A binder for this site on a mushroom protein, the beta/gamma crystallin 'Greek key' domain-containing protein from Psilocybe, has a mixed chemical problem to solve. The surface is mostly loops, where acidic side chains lie among arginines, exposed backbone groups and small nonpolar patches. The binder must cover those patches while giving nearby charges suitable partners.

Target sequence: MYFTTQFAGLLMALAASTISAQAAAVTARDSLAHLTVVFYDEVNFSGSVYAPTTIAPTVCQDLPAEWAGRPESVQISAGYSCTFFARSHCEGLGVTLTGSSSNLPANTNPPLYNNIDSFSCNRL

Starting binder, a 63-residue minibinder: PPFDVKFTDEQVIEYYFAYRDGMIRFAERAARSPDPGRVARKRERRLAYFRELKRRYEALLAR

The two are predicted to dock like this:
């Protein structure tokens, strides 16, 4: 009777460890396999959020009028770089980020704020 | 200055007008904001960059 209780405790500990390892592996693989870009209108991934849908590597995406020039931080899924342009249709001068930026005004050279109208991404 | 990158003349023109349009969009959003302190900090940062681009643009026109 007493040893049955110990088995239940061991199974719970084992299950917790297995879940954590599987979750980390799935998260890493999904980030590498799938392009995701998330814009924020405050630094440090804060404020209002815009996550474009139907994005793909090598395909230019225009920001909607309400978001053009509005981003102040951006998340880019692991394994991608993205070039951000001051004009629509990925025209003109672009600035490339390899991964996320928590503070576009401060962490980019030239600074990326007030002037993002379009972007395109490539797999690293 | 808020940045030290040297731009070509084409870049100065493109970034100045793009940034000016962004300032107009920012002003429209700021008018609807319930947090004037946050808006003031964001405006000051954006104005610092805009002043430098404007100085470069005006210098280009004077040549």
């Amino acid at each position: 009777m007493y040893f049955t209780t110990q088995f239940a405790g061991l199974l719970m500990a084992l299950a917790a460890s297995t879940i954590s390892a599987q979750a980390a592996a799935v998260t890493a693989r999904d980030s590498l396999a799938h392009l995701t870009v998330v814009f924020y209108d405050e630094v440090n991934f804060s404020g209002s959020v815009y996550a474009p849908t139907t994005i793909a590597p090598t395909v230019c995406q225009d920001l909607p009028a309400e978001w053009a020039g509005r981003p102040e931080s951006v998340q880019i899924s692991a394994g991608y770089s993205c070039t951000f342009f001051a004009r629509s249709h990925c025209e003109g001068l672009g600035v490339t980020l390899t991964g996320s930026s928590s503070n576009l005004p401060a962490n980019t050279n030239p600074p990326l704020y007030n002037n993002i109208d379009s972007f395109s991404c490539n797999r690293l | 200055p808020p940045f030290d990158v040297k731009f070509t003349d084409e870049q100065v023109i493109e970034y100045y007008f793009a940034y000016r349009d962004g300032m107009i969009r920012f002003a429209e959003r700021a008018a609807r904001s319930p947090d004037p302190g946050r808006v003031a900090r964001k405006r000051e940062r954006r104005l610092a960059y805009f002043r430098e681009l404007k100085r470069r643009y005006e210098a280009l026109l004077a040549r």

All structures and binding outcomes here come from computation, with no experimental measurements behind them.

The binder presents an N-terminal loop and two helices. Its loop lies against target Asn109, Pro110 and Pro111. Its first helix runs from target Leu93 toward Asp117 and Arg70, and its second brings basic side chains to target Asp41, Glu42 and Glu72, beside Tyr113 and Asn114.

Substitutions always refer to the binder. Each variant is compared with the parent sequence, the best design so far. Because substitutions come in pairs, their individual effects can only be inferred.

## Variant 1: Q11V + R25N

This variant ranks lower than the parent sequence. In the parent's first helix, Gln11 rests against target Leu93, while Arg25 contacts target Ala68 and forms a salt bridge with target Asp117. Neutral asparagine cannot form that ion pair, and valine has less reach than glutamine. Either may matter, but the variant has no reliable modelled pose in which to check.

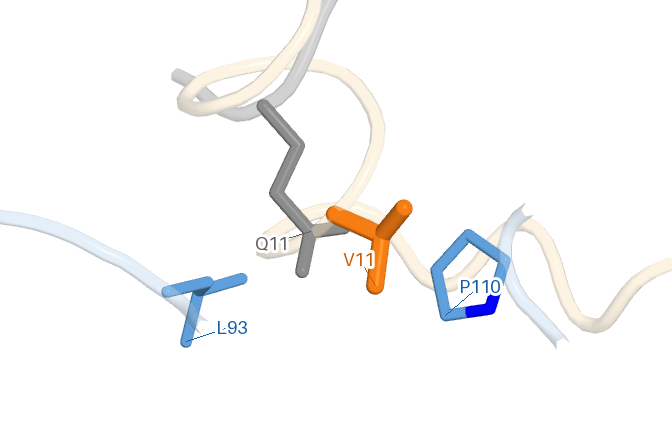
Q11V near target Leu93 and Pro110, with the old side chain in gray, the new one in orange and target residues in blue. Throughout, dashed lines are the polar contacts of just the one model drawn; the text counts only contacts that most of the models share.

## Variant 2: Y15F + K42E

The predicted effect is negative. Binder Tyr15, which lies against target Leu93, loses only its hydroxyl. Binder Lys42, on the second helix, undergoes a charge reversal where it had paired with target Glu42 and hydrogen-bonded to the backbone of target Asp41. Repulsion from these acids is a plausible cause, although the variant's placement is uncertain.

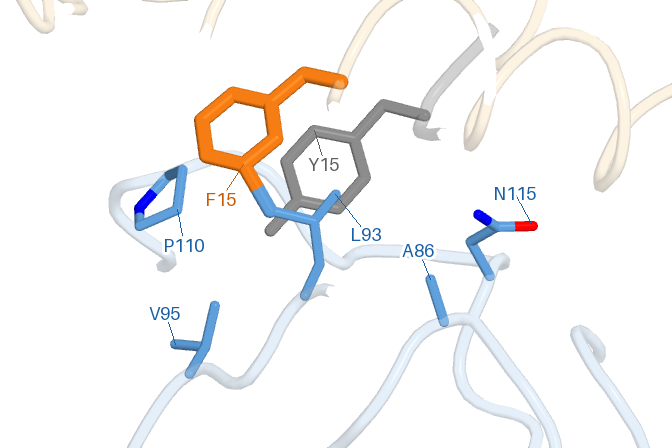
Y15F with target Ala86, Leu93, Val95, Pro110 and Asn115.

## Variant 3: V5A + E14M

The pair is predicted to be harmful. Alanine shortens the binder's loop residue Val5, which touches target Asn109 and Pro110. Methionine removes the carboxylate of binder Glu14, a first-helix residue that contacts target Gly92 and hydrogen-bonds to the backbone of target Leu93. Both packing and polar contact may suffer, but no dependable pose emerges.

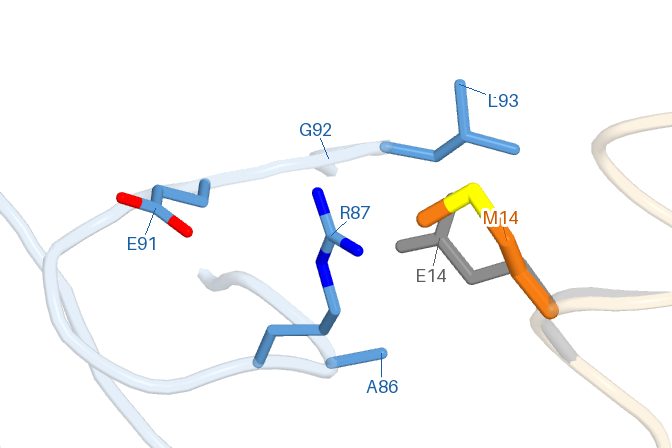
E14M overlaid on the parent's pose, near target Arg87, Gly92 and Leu93.

## Variant 4: F3L + Y15K

These substitutions rank below the parent sequence. Binder Phe3 covers target Pro111, and binder Tyr15 meets target Leu93. Both aromatic rings disappear, and lysine brings a charge toward a nonpolar patch. Poorer packing is a reasonable guess, since the complex cannot be modelled with confidence.

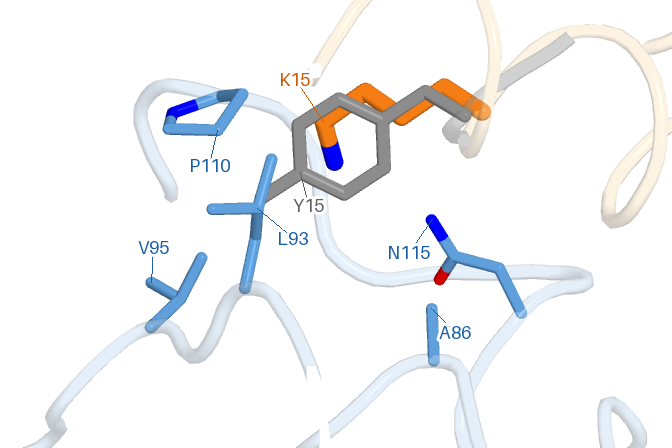
Y15K overlaid on the parent's pose, near target Ala86, Leu93 and Pro110.

## Variant 5: Q11L + R25Y

The variant ranks lower. Leucine at binder position 11 might suit target Leu93, but tyrosine at position 25 cannot replace the salt bridge to target Asp117. The pose is unresolved. As in variant 1, these two positions change together, so their contributions remain entangled.

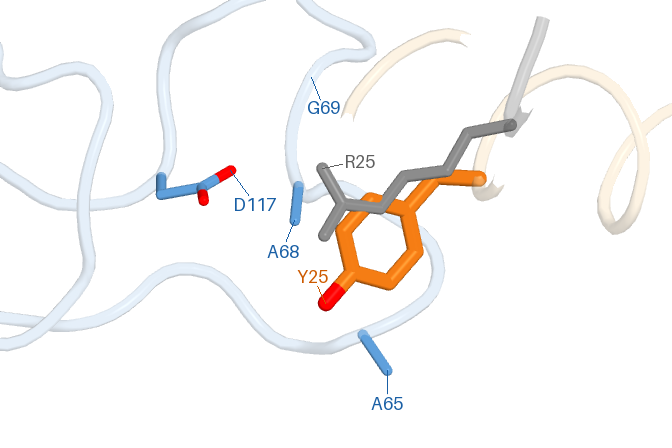
R25Y with target Ala65, Ala68, Gly69 and Asp117.

## Variant 6: F7W + Y19Q

The predicted effect is positive, and this variant becomes the parent sequence. In the binder's loop, Phe7 touched target Pro110. The larger Trp7 covers target Pro110 and Pro111 and adds a hydrogen bond to target Asn109, while binder Phe3 leaves Pro111. Aromatic faces stack well against proline rings, which may explain the gain.

On the first helix, Tyr19 had hydrogen-bonded to target Tyr113 and Asn114, whereas Gln19 only grazes target Tyr113 and Asn115. The pair thus ranks higher despite giving up contacts there.

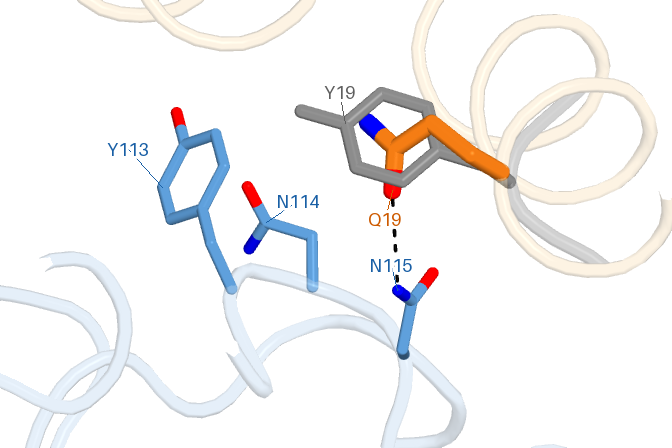
Y19Q with target Tyr113, Asn114 and Asn115.

## Variant 7: R45K + R46L

This variant ranks far lower. On the binder's second helix, Lys45 keeps the salt bridge that arginine made with target Glu72, though it loses contact with target Tyr113. Binder Arg46 had hydrogen-bonded to target Asn114 and the backbone of target Gly69; leucine merely touches Asn114. The binder shifts, and its Lys42 separates from target Glu42. The loss of polar reach at position 46 is the likelier cause.

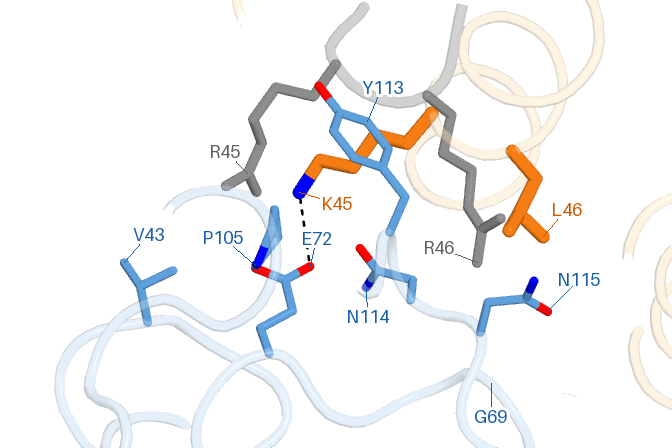
R45K + R46L with target Gly69, Glu72, Tyr113 and Asn114.

## Variant 8: Q11D + K42M

The pair is predicted to be very harmful. In the parent, binder Gln11 only brushes target Leu93 and Pro110, but binder Lys42 bridges target Glu42 and Glu72. Methionine offers similar length without the charge, and aspartate puts an acid beside nonpolar residues. Both are plausible liabilities, though there is no trustworthy pose to confirm them.

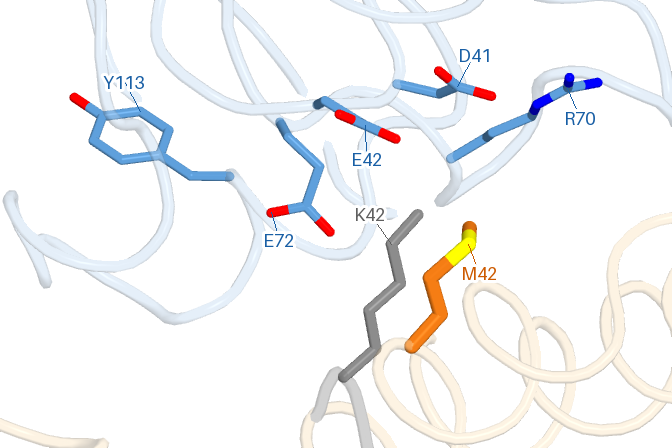
K42M with target Asp41, Glu42, Arg70, Glu72 and Tyr113.

## Variant 9: Y15P + R46E

The predicted effect is negative. Binder Tyr15 had contacted target Ala86 and Pro110 and hydrogen-bonded to the backbone of target Leu93. Proline, which tends to disrupt helices, touches only Leu93. Binder Glu46 stays against target Asn114 but loses arginine's hydrogen bonds. The pose moves, and binder Lys42 loses its bonds to target Asp41 and Glu42, so the cost may extend beyond the substituted positions.

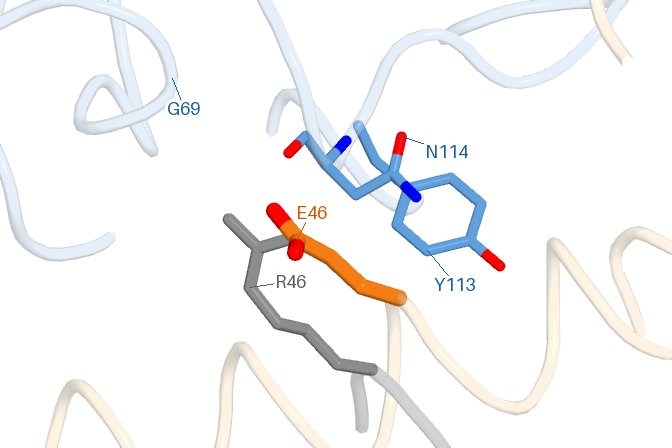
R46E with target Gly69, Tyr113 and Asn114.

## Variant 10: R38E + K42H

These changes rank lower than the parent sequence. Binder Arg38, on the second helix, had paired with target Asp41 and Glu42. Glutamate finds a new partner in target Arg70 but also sits near the like charge of Asp41. Binder His42 hydrogen-bonds to target Glu72 without reproducing lysine's salt bridges. The acidic cluster appears to prefer a positively charged helix face.

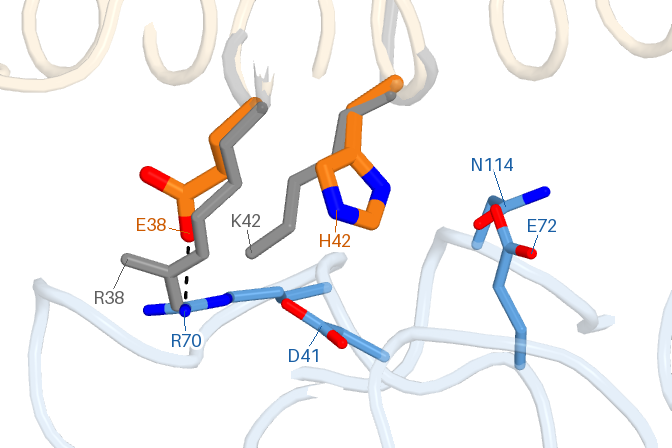
R38E + K42H, with the old binder overlaid on the new pose, near target Asp41, Arg70 and Glu72.

## Variant 11: D21R + R45K

The variant ranks higher and becomes the parent sequence. Binder Asp21, on the first helix, had no steady contact. The longer arginine reaches the backbone of target Ala86 and makes a hydrogen bond, despite approaching the positive charge of target Arg87.

Binder Lys45 keeps contact with target Tyr113 but gives up the salt bridge to target Glu72, and binder Arg46 loses its hydrogen bond to target Asn114. The new backbone bond may outweigh these losses. The presence of R45K here also strengthens the suspicion that R46L drove the drop in variant 7.

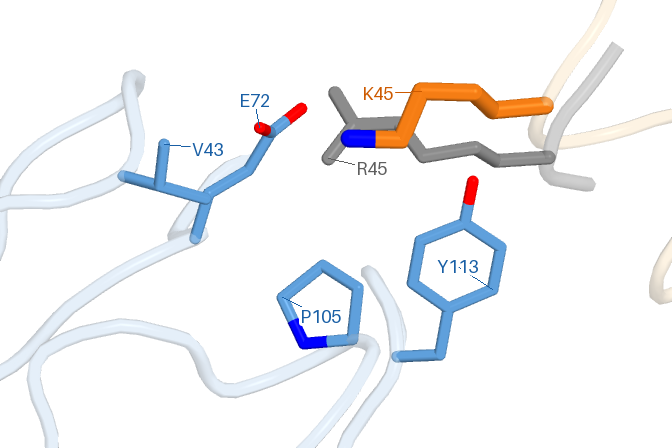
R45K with target Val43, Glu72, Pro105 and Tyr113.

## Variant 12: E10M + E14M

The predicted effect is strongly negative. Both binder glutamates lie against target Leu93, and Glu14 also forms a salt bridge with target Arg87. Met10 makes no lasting contact, while Met14 touches target Gly92 and Leu93 but cannot pair with the arginine. Neighboring contacts weaken too, including binder Tyr15 with target Ala86. Nonpolar surface seems a poor exchange for charge here.

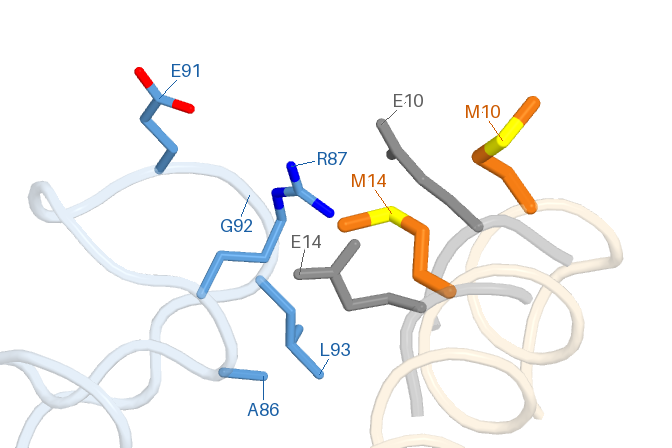
E10M + E14M with target Arg87, Gly92 and Leu93.

## Variant 13: Q19Y + K42R

This pair ranks much lower. Binder Gln19 now hydrogen-bonds to the backbone of target Tyr113 in the parent; tyrosine replaces that bond with packing against target Tyr113 and Asn115. Binder Arg42 retains the salt bridge to target Glu72 but loses lysine's bonds to target Asp41 and Glu42. Binder Arg32 and Arg46 also part from target Glu66 and Gly69, respectively. Bulkier side chains may disturb the polar network even with charge conserved.

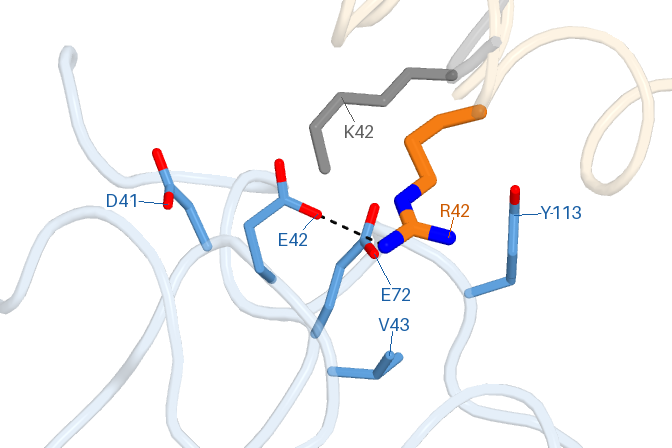
K42R with target Asp41, Glu42, Val43, Glu72 and Tyr113.

## Variant 14: W7H + K42R

The substitutions are predicted to be very harmful. Binder His7 touches target Pro110 and Pro111, but has a smaller ring and lacks tryptophan's hydrogen bond to target Asn109. Binder Arg42 pairs with target Asp41 and Glu72, leaving Glu42, and binder Arg32 again loses target Glu66. These contacts do not fully explain so large a drop, though K42R is common to this variant and the previous one.

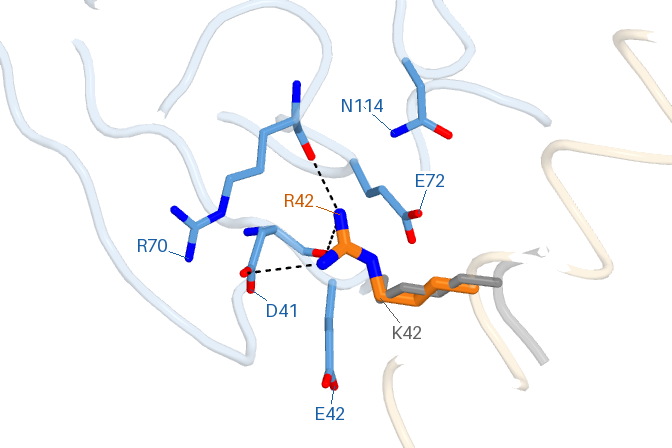
K42R with target Asp41, Glu42, Arg70, Glu72 and Asn114.

## Variant 15: E14W + A18N

The variant ranks far below the parent sequence. Binder Trp14 keeps contact with target Leu93 but forfeits the salt bridge to target Arg87. A turn along the helix, Ala18 had only skimmed target Ala86 and Asn115; asparagine sits against Ala86 and hydrogen-bonds to Arg87. Binder Arg21 gains a salt bridge to target Asp117, while the binder's loop loses contacts with target Asn109. The new polar contacts apparently do not compensate for those lost.

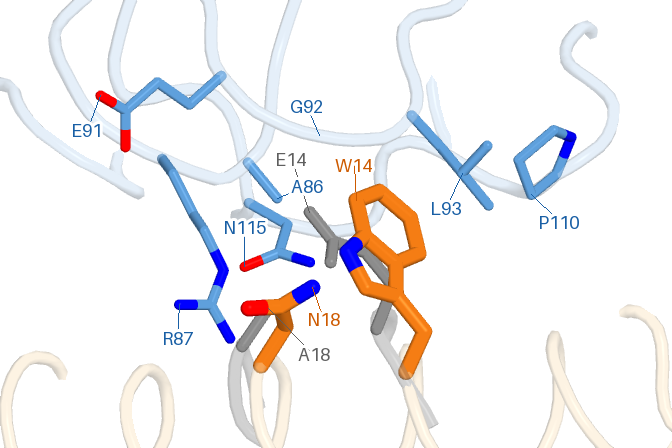
E14W + A18N with target Ala86, Arg87, Leu93 and Asn115.

## Variant 16: R38Y + K45E

The predicted effect is negative. Binder Tyr38 hydrogen-bonds to target Asp41 and touches target Glu42, where arginine formed salt bridges with both. Binder Glu45 gives up lysine's contact with target Tyr113 and sits near target Glu72, like charge against like. As in variant 10, making this helix face less positive probably weakens its match to the target.

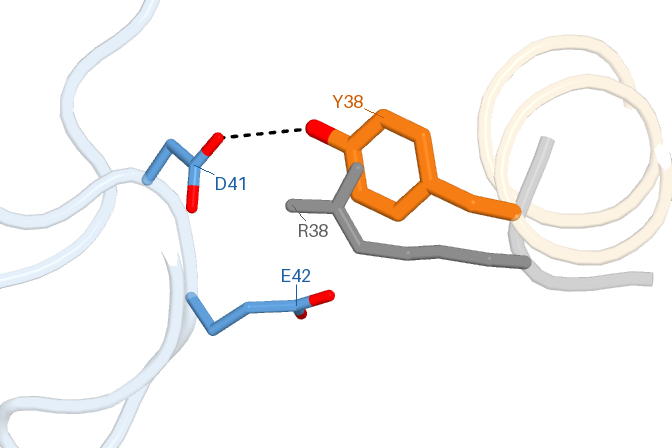
R38Y with target Asp41 and Glu42.

## Variant 17: E14F + R25N

This variant ranks much lower. It removes opposite charges from the binder's first helix: Glu14, paired with target Arg87, and Arg25, paired with target Asp117. Neither replacement can form a salt bridge. Losing both anchors could account for the result, although the model cannot place the binder reliably.

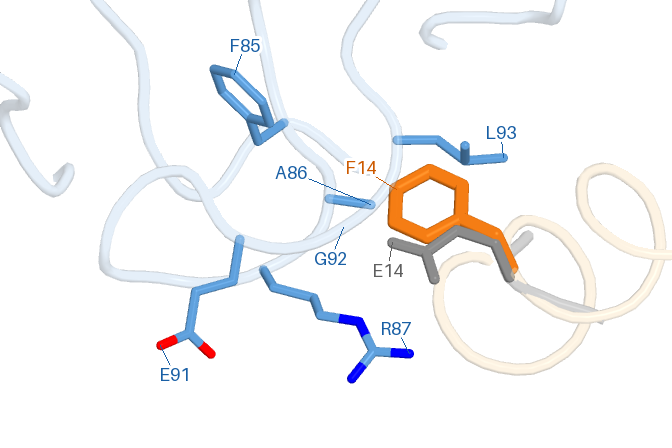
E14F overlaid on the parent's pose, near target Arg87, Gly92 and Leu93.

## Variant 18: I13V + A48R

The pair is predicted to be helpful and is carried forward. Neither binder position 13, on the first helix, nor position 48, on the second, has a steady target contact before or after substitution. Binder Val5 and Trp7 even lose their contacts with target Asn109, so that hydrogen bond appears dispensable. The contacts do not explain the gain.

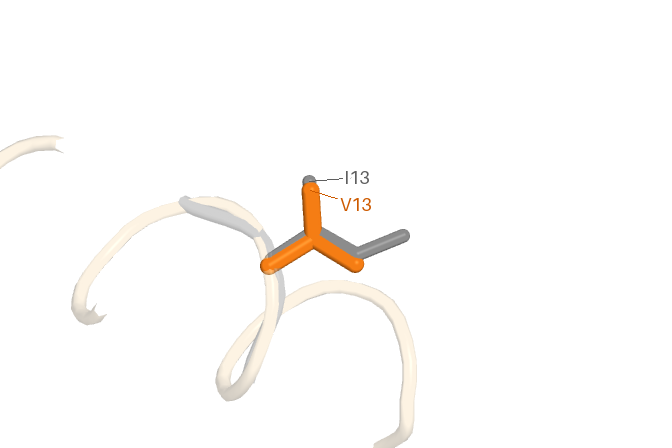
I13V, with no target residue close enough to be drawn.

## The resulting design

Variant 18 is the best design overall. It combines F7W + I13V + Y19Q + D21R + R45K + A48R, ranks far higher than the starting binder, and has a confidently predicted interface.

Final sequence: PPFDVKWTDEQVVEYYFAQRRGMIRFAERAARSPDPGRVARKREKRLRYFRELKRRYEALLAR

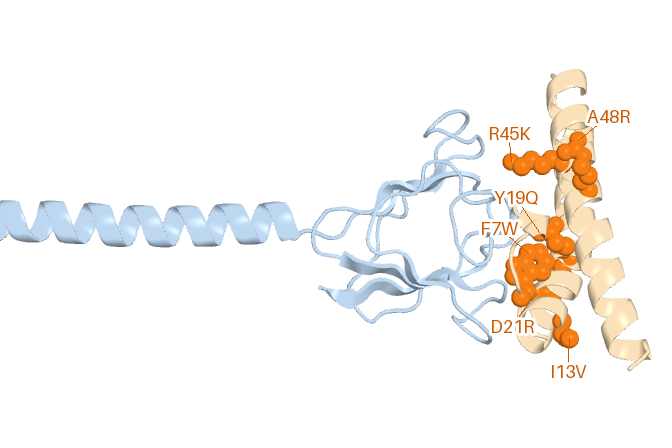
The whole final complex, with the target in pale blue, the binder in pale orange and side chains that differ from the start as orange spheres.

## What the target wants

The predictions favor a basic second helix facing target Asp41, Glu42 and Glu72. Binder Arg38 and Lys42 supply the salt bridges, Arg46 reaches the backbone of target Gly69, and Lys45 and Tyr49 lie against target Tyr113. Every variant that replaces Lys42 ranks lower, even with arginine.

On the binder's first helix, the favored arrangement has Glu14 opposite target Arg87, Arg25 opposite target Asp117 and Arg32 opposite target Glu66. Binder Gln19 and Arg21 donate or accept hydrogen bonds at the backbone of target Tyr113 and Ala86, respectively. Aromatic side chains suit the prolines, with binder Trp7 against target Pro111 and binder Tyr15 against target Pro110, while binder Glu10 and Gln11 help cover target Leu93.

The predictions argue against acids on the binder's basic helix face, nonpolar replacements for Glu14, and replacing Arg25, Tyr15 or Arg46 with the residues tried. Since every variant changes two positions, these preferences are best supported where they recur with different partners, as at binder positions 14 and 42.